Mutational variants of a minibinder against an RpiR family transcriptional regulator

Target, an RpiR family transcriptional regulator from Bacilli: MSVLSHMDSMKKDMSAAEKKIYRFICDNKESIPNMTASEIAAGAGSSAPTVVRFSKKMGYNSLTAFKISLSAETKQPAEITGYSDVDPNDPFQVLKHKVATNAQFTISETSELFNEKIFNETCKLIESANFCFVSGIGASRLAADDFAQKWTRLGKNVVYETDYNLLLPQLVTNAKHSVLFLVSNSGKTPEMVAFAETAKSLGIPIIALTQFGQNRLSKLADIHLQTSRPMEAEARSAATNSIIAQFITIDLLFYLYTRRNQKYAKKILNTRHAIDTYRQKYF

Starting binder, 67 residues: SLEERLREGFPDIYEDVEYYERNEEANGVTVNSFVNYLMKRLIYYYKLSNEEATEIIQNAAYVVDQQ

This is the structural model for those sequences.
């Protein structure tokens, strides 16, 4: 049901205070979804409790639900081609198009979930830590490894480890001034949950990178970075687009991190020179 | 019911709306960005029109019987 039409149908049952909220919403419909109850109230000449009660009177469980419905109604139409799963018999040009389109869509969908405040908080937490422990299993180990190589070039003490016999003792012995970064698409990988539970008991802050939604890791984490949930092809090639979503997230985090201080650019250069010197000497 | 049929047809959308509603402040994703995310999923994976996707999101958010 259209929100604007529904409110209009209820206009005769509105108080003067409610009509002020109604008018402000109608005059600012594109901005309202991103406003707090207090911000809406200030604009309407009302109070936050009255704004919340108004949304409930309109039949929404919460102001957030009201704002979701209003946002959906006021969106510009999107021009998005539909998903096409790969087919074993696809000609090369068709297969190429599907693979590229699905990857591009995954990046586009995941980027909607990026939040500047959360990403900056993540950067601050990693920056303040003496040791950064990173883990992931299966396909997610690739993203964990990418994080490790990137932050190693920035001069961070990064321990990439998936073997609990090696990781857990290091968490115990280095608990102070450490952070644990866990990559799990489902957020339910038993090994990652176990690592998170141990880190929590030790007071080690936890960053979890998972698909969007509540999961076991998000409940344990201090910071939850979220990707989309891309459609994965059946069979043994399942973890293709979820890996892309993880990589773009880590890449954005890396970019934001490196611009926090000029020293990071110098550290990247110095580590590059060390590798180049090795190559010249032995190759 | 209609709500039951829609929830069975779009369970991830209904779960996402419920999760976001409970966690708006902690999640940090703006309402407009979250709705863009849902629109993209409904159009791309479910092959819905913009109008159909809007209806699904609004049905997931709208709760008449809880007044």
């Amino acid at each position: 049901m259209s929100v604007l039409s529904h409110m209009d149908s209820m206009k005769k049952d509105m108080s003067a205070a409610e009509k002020k909220i109604y008018r402000f919403i109608c005059d600012n419909k594109e901005s309202i979804p991103n406003m707090t109850a207090s911000e809406i109230a200030a604009g309407a000449g009302s109070s936050a409790p009255t704004v919340v009660r108004f949304s409930k009177k309109m039949g929404y469980n919460s102001l957030t639900a009201f704002k979701i419905s209003l946002s959906a109604e006021t969106k510009q139409p999107a021009e998005i081609t539909g998903y096409s799963d790969v087919d074993p018999n696809d000609p090369f040009q068709v297969l190429k198009h599907k693979v590229a389109t699905n990857a591009q869509f995954t990046i586009s969908e995941t980027s909607e979930l990026f939040n500047e405040k959360i990403f900056n908080e993540t950067c601050k937490l990693i920056e303040s830590a003496n040791f950064c422990f990173v883990s992931g299993i299966g396909a997610s180990r690739l993203a964990a490894d990418d994080f490790a190589q990137k932050w190693t070039r920035l001069g961070k003490n990064v321990v990439y480890e998936t073997d609990y016999n090696l990781l857990l003792p290091q968490l115990v012995t280095n608990a102070k001034h450490s952070v644990l970064f866990l990559v799990s698409n489902s957020g339910k990988t038993p090994e990652m949950v176990a690592f998170a539970e141990t880190a929590k008991s030790l007071g080690i802050p936890i960053i979890a990178l998972t698909q969007f939604g509540q999961n076991r890791l998000s409940k344990l984490a201090d910071i939850h970075l979220q990707t989309s949930r891309p459609m994965e092809a059946e069979a043994r090639s399942a973890a293709t687009n979820s890996i892309i979503a993880q990589f773009i997230t880590i890449d954005l985090l890396f970019y934001l991190y490196t611009r926090r201080n000029q020293k990071y650019a110098k550290k990247i250069l110095n580590t590059r020179h060390a590798i180049d010197t090795y190559r010249q000497k032995y190759f | 019911s209609l709500e039951e049929r829609l929830r069975e047809g779009f369970p991830d959308i209904y779960e996402d709306v419920e999760y976001y509603e409970r966690n708006e402040e902690a999640n940090g994703v703006t309402v407009n960005s979250f709705v863009n995310y849902l629109m993209k999923r409904l159009i791309y994976y479910y092959k819905l029109s913009n109008e159909e996707a809007t209806e699904i999101i609004q049905n997931a958010a709208y709760v008449v019987d809880q007044q």

In the starting model, binder helix 2 lay against target T64, K67 and the F212–Q214 loop. Helix 3 ran from target N34 and I68 past F105, E109 and E112 to the I80–Y83 loop, and helix 4 met target Y60, A65 and A72. All structures, and all gains, losses and ties described here, were computed rather than measured. Each variant was compared with its parent, the best design up to that point.

1. F34W enlarged a binder ring that rested on target I68 and F212. In our computational screen, it was predicted to leave binding about the same. The tryptophan kept both partners while the binder shifted its pose, suggesting that extra bulk was accommodated without benefit. The parent was retained.

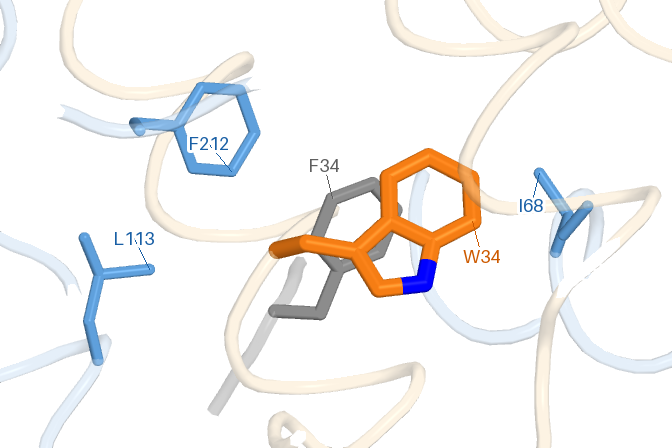
F34W is shown with the old side chain in gray, the new one in orange, and target I68, L113 and F212 in blue. These views use one predicted model apiece and draw its polar contacts as dashes; only those that persist from model to model count as bonds in the text.

2. K40G removed a lysine that lay against target I80 and F105, hydrogen-bonded to S108 and formed a salt bridge with E112. Predicted binding essentially did not move, and the parent stood. Glycine only grazed I80 and F105, so the lysine's interactions may have been worth little on balance.

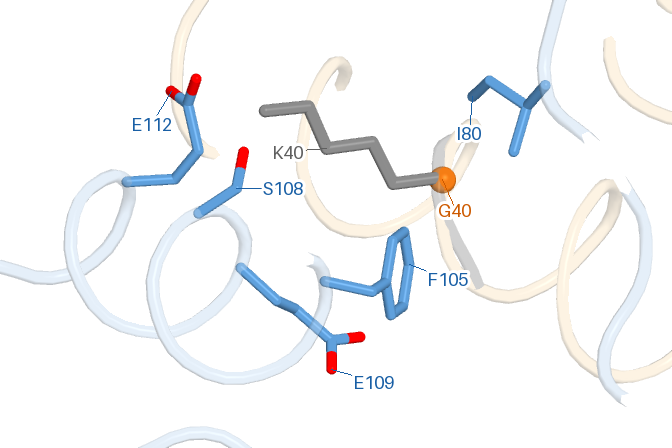
K40G is shown with target I80, F105, S108, E109 and E112.

3. F34V put a small branched residue in place of the ring between target I68 and F212. The modelled effect was probably neutral, and F34 stayed. Valine reached only F212. Together with F34W, this suggested that the position tolerated hydrophobic side chains of quite different sizes.

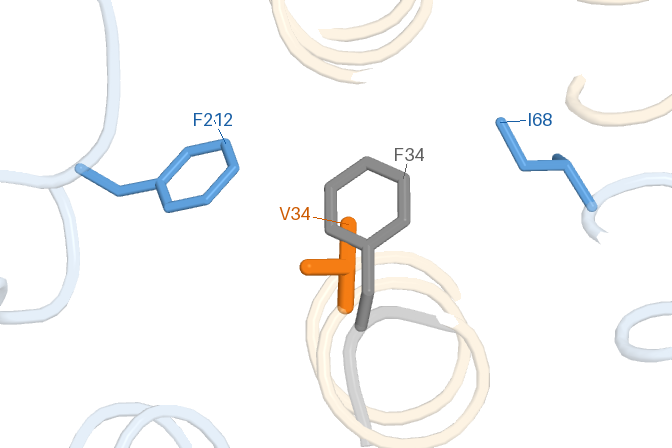
F34V is shown beside target I68 and F212.

4. K40I placed a branched hydrocarbon where lysine had met target I80, F105, S108 and E112. The mutation was predicted to strengthen binding, and this variant became the parent. Isoleucine gave up the hydrogen bond and salt bridge but nestled against I80, F105, E109 and E112. It plausibly supplied nonpolar contact that glycine could not, without the cost of partly burying a charge.

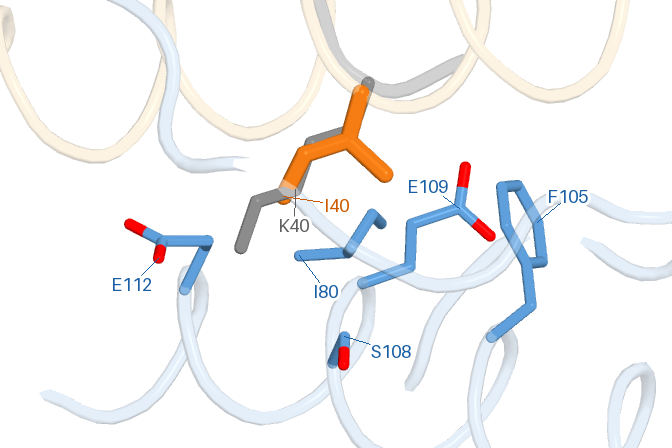
K40I is shown among target I80, F105, S108, E109 and E112.

5. Y44V+Y45Q replaced adjacent tyrosines. Binder Y44 had touched target E79, I80, G82 and F105 and shared a backbone hydrogen bond with Y83, while binder Y45 had leaned on target Y83, F105 and M231. The pair pushed predicted binding sharply downward and was discarded. V44 contacted target Y83 and M231 without the backbone bond, and Q45 reached only target E232. A disrupted hold on the target loop was a likely cause, although the two mutations' effects could not be separated.

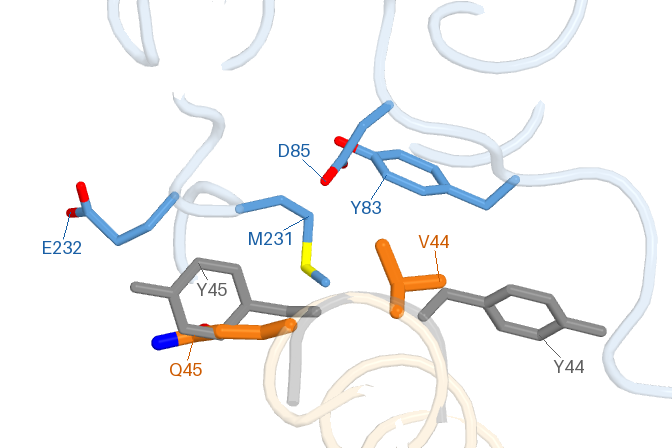
Y44V+Y45Q is shown with target Y83, D85, M231 and E232, with the old binder overlaid on the new pose.

6. N36D introduced a negative charge at an asparagine that touched target E112. The computed result was a probable tie, leaving the parent in place. Aspartate formed a salt bridge with target K75 but also sat near the acidic E112, so attraction and repulsion may have cancelled.

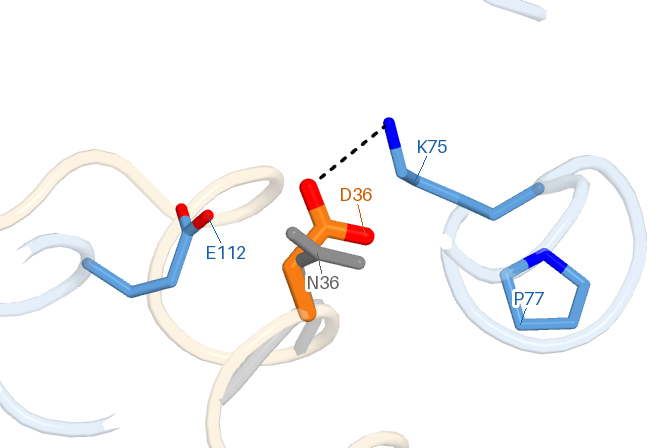
N36D is shown with target K75, P77 and E112.

7. E15Q+Y44L neutralized a glutamate paired with target R229 and replaced the ring lying along target E79, I80, G82 and F105. The screen predicted much weaker binding, and neither mutation was kept. Q15 scarcely reached R229, while L44 lost E79 but retained the other contacts, including the backbone bond to target Y83. This variant alone could not apportion the loss.

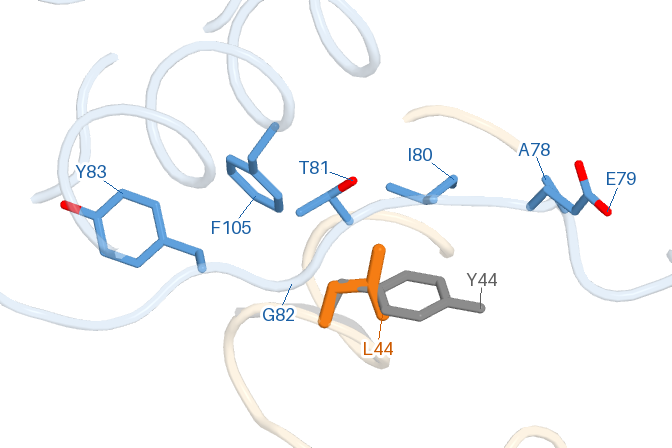
Y44L is shown with target residues A78 to Y83 and F105.

8. Y44R substituted a flexible, charged side chain for the same tyrosine beside target E79, I80, G82 and F105. It moved predicted binding downward and was set aside. Arginine lost E79, preserved the backbone bond to target Y83 and added a hydrogen bond to the I80 backbone. A charge beside nonpolar I80 and F105 may have cost more than that bond returned.

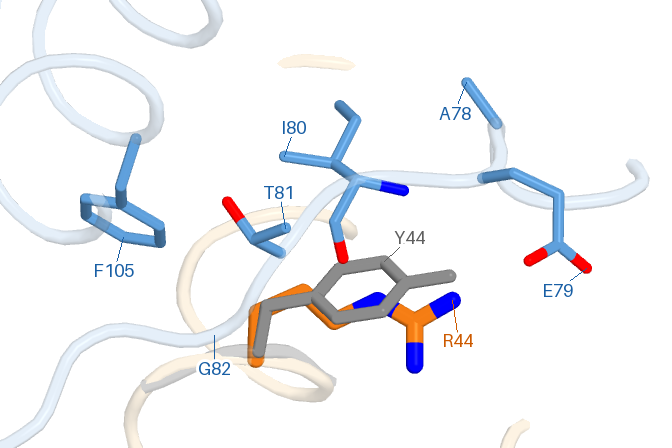
Y44R is shown with target residues A78 to G82 and F105.

9. D65S altered an aspartate near the binder's C terminus that touched target N61. The calculation indicated a probable improvement in binding, and the mutation joined K40I in the parent. Serine contacted target Y60 and N61, with a backbone hydrogen bond to the latter, and binder Q66 gained a bond to the target G59 backbone. A smaller, neutral residue presumably let the helix end settle against this loop.

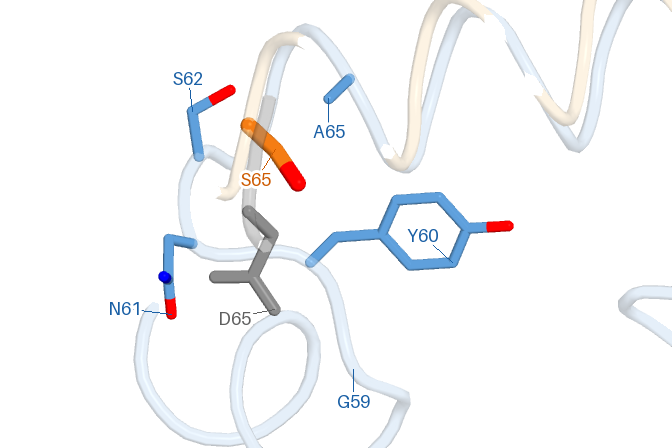
D65S is shown with target G59, Y60, N61, S62 and A65.

10. E15Q, now alone, removed the charge that paired with target R229. Binding was predicted to be roughly unchanged, and E15 was retained. Glutamine made no lasting target contact, so the salt bridge appeared dispensable. This pointed to Y44L as the main liability in variant 7, although the parents differed and leucine's contacts did not explain so large a loss.

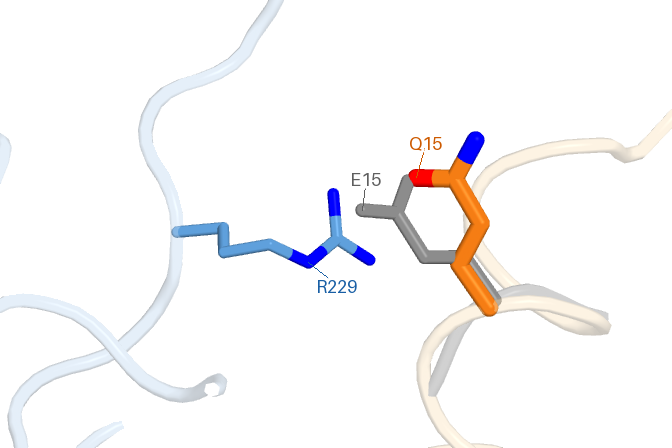
E15Q is shown with target R229.

11. V31T introduced a hydroxyl at a valine seated among target P33, K67 and I68, with a backbone bond to N34. It shifted predicted binding in neither direction and was not adopted. Threonine preserved those contacts and added a hydrogen bond to the P33 backbone, which perhaps just repaid the cost of taking the hydroxyl out of water.

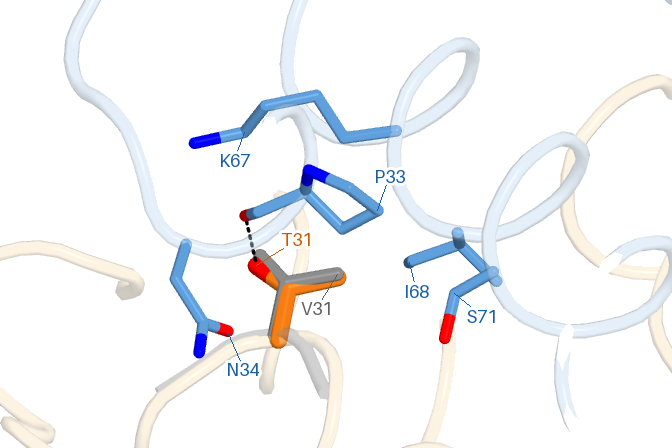
V31T is shown among target P33, N34, K67, I68 and S71.

12. V29I lengthened a binder loop residue that rested on target L113. The modelled outcome was a probable draw, so the parent stood. Isoleucine additionally reached target F212, while elsewhere the salt bridge from binder E15 to target R229 lapsed. The added nonpolar contact was apparently too small to matter.

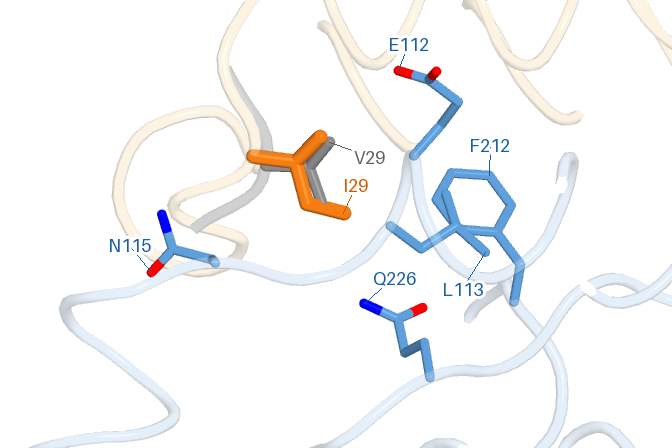
V29I is shown with target E112, L113, N115, F212 and Q226.

13. N27T+Y44G changed an asparagine hydrogen-bonded to target Q226 and removed the ring touching target E79, I80, G82 and F105. In the screen, the pair was predicted to strengthen binding, and both entered the parent. T27 contacted target F212 and made a backbone hydrogen bond with Q226. G44 kept only the backbone bond to target Y83, while binder I43 gained contact with target I80. Glycine may have let that loop fit in a way that valine, leucine and arginine did not, but the gain could equally have come from threonine.

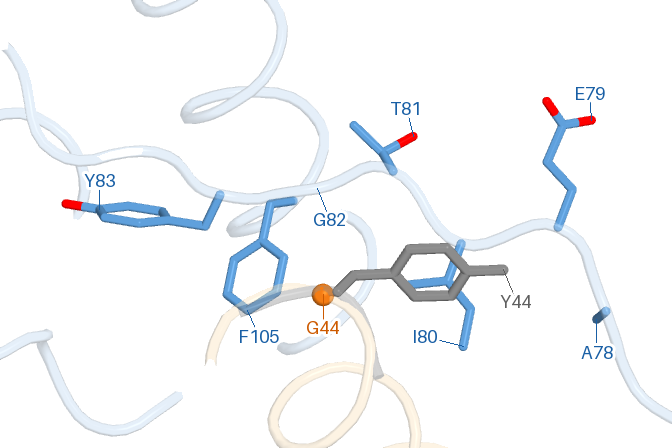
Y44G is shown with target residues A78 to Y83 and F105.

14. Y19H+Y45K replaced one tyrosine lying on target F212, G213 and Q214 and another against target Y83, F105 and M231. Predicted binding stayed essentially level, and the pair was not carried forward. H19 preserved its contacts, whereas K45 retained only M231. The ring at binder position 45 thus seemed nonessential in this parent, unless the mutations offset each other.

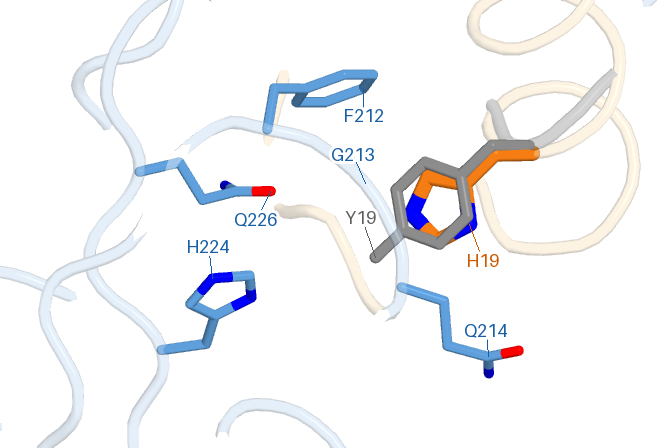
Y19H is shown with target F212, G213, Q214, H224 and Q226.

15. Y37S trimmed a ring that spanned target E109, L113 and S228. The computed effect on binding was probably negligible, and Y37 remained. Serine touched only target E112, and binder I43 picked up target P77. The contacts did not clearly explain why losing the ring cost so little.

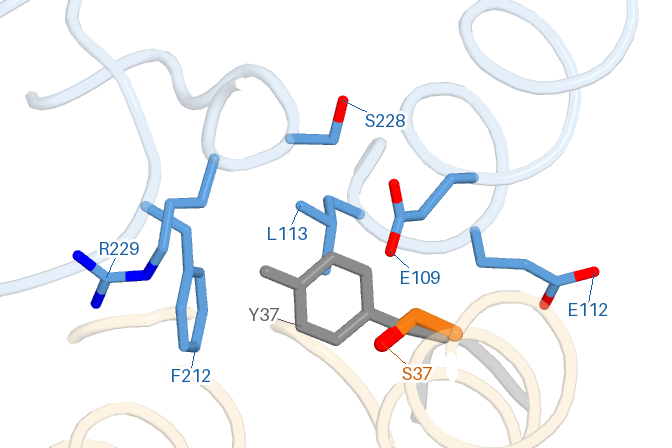
Y37S is shown with target E109, E112, L113, F212, S228 and R229.

16. E15W exchanged the glutamate paired with target R229 for a large aromatic residue. It was predicted to leave binding much as before, and the parent was kept. Tryptophan only brushed R229, supporting the inference from E15Q that this position contributed little.

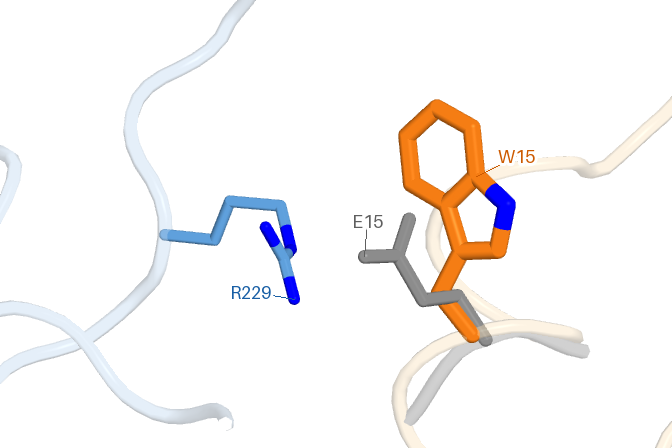
E15W is shown with target R229.

The best design carried N27T+K40I+Y44G+D65S. It was predicted to bind far better than the starting binder, and its interface was modelled with confidence.

Final binder: SLEERLREGFPDIYEDVEYYERNEEATGVTVNSFVNYLMIRLIGYYKLSNEEATEIIQNAAYVVSQQ

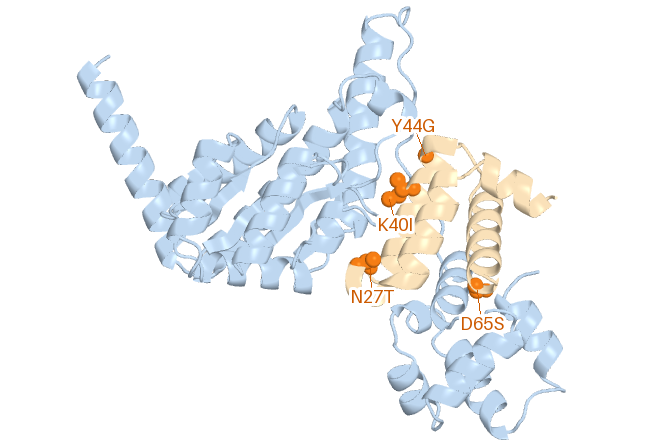
The final complex is shown with the target in pale blue, the binder in pale orange and the side chains that differ from the start as orange spheres.

Overall, the predictions favored a branched hydrophobic residue at binder position 40, against target I80 and F105, and a small neutral residue at position 65, beside target Y60 and N61. They also favored threonine at 27 and glycine at 44, tested only together, with the backbone bond to target Y83 intact. That bond alone was insufficient: the predictions disfavored arginine at 44 and, in double mutants, leucine, although both kept it. Y44V+Y45Q, which lost it, was also a combination to avoid.

Much of the remaining modelled interface rested on nonpolar contacts from binder Y20, V31, F34, V35 and A61 around target I68, and on salt bridges from binder D16, E24 and R41 to target R229, K67 and E109, respectively. Of these binder positions, only 31 and 34 were varied, and both tolerated the substitutions tried. Extra bulk at binder positions 15, 29 or 34 brought no predicted benefit, nor did an acidic residue at 36 beside target E112.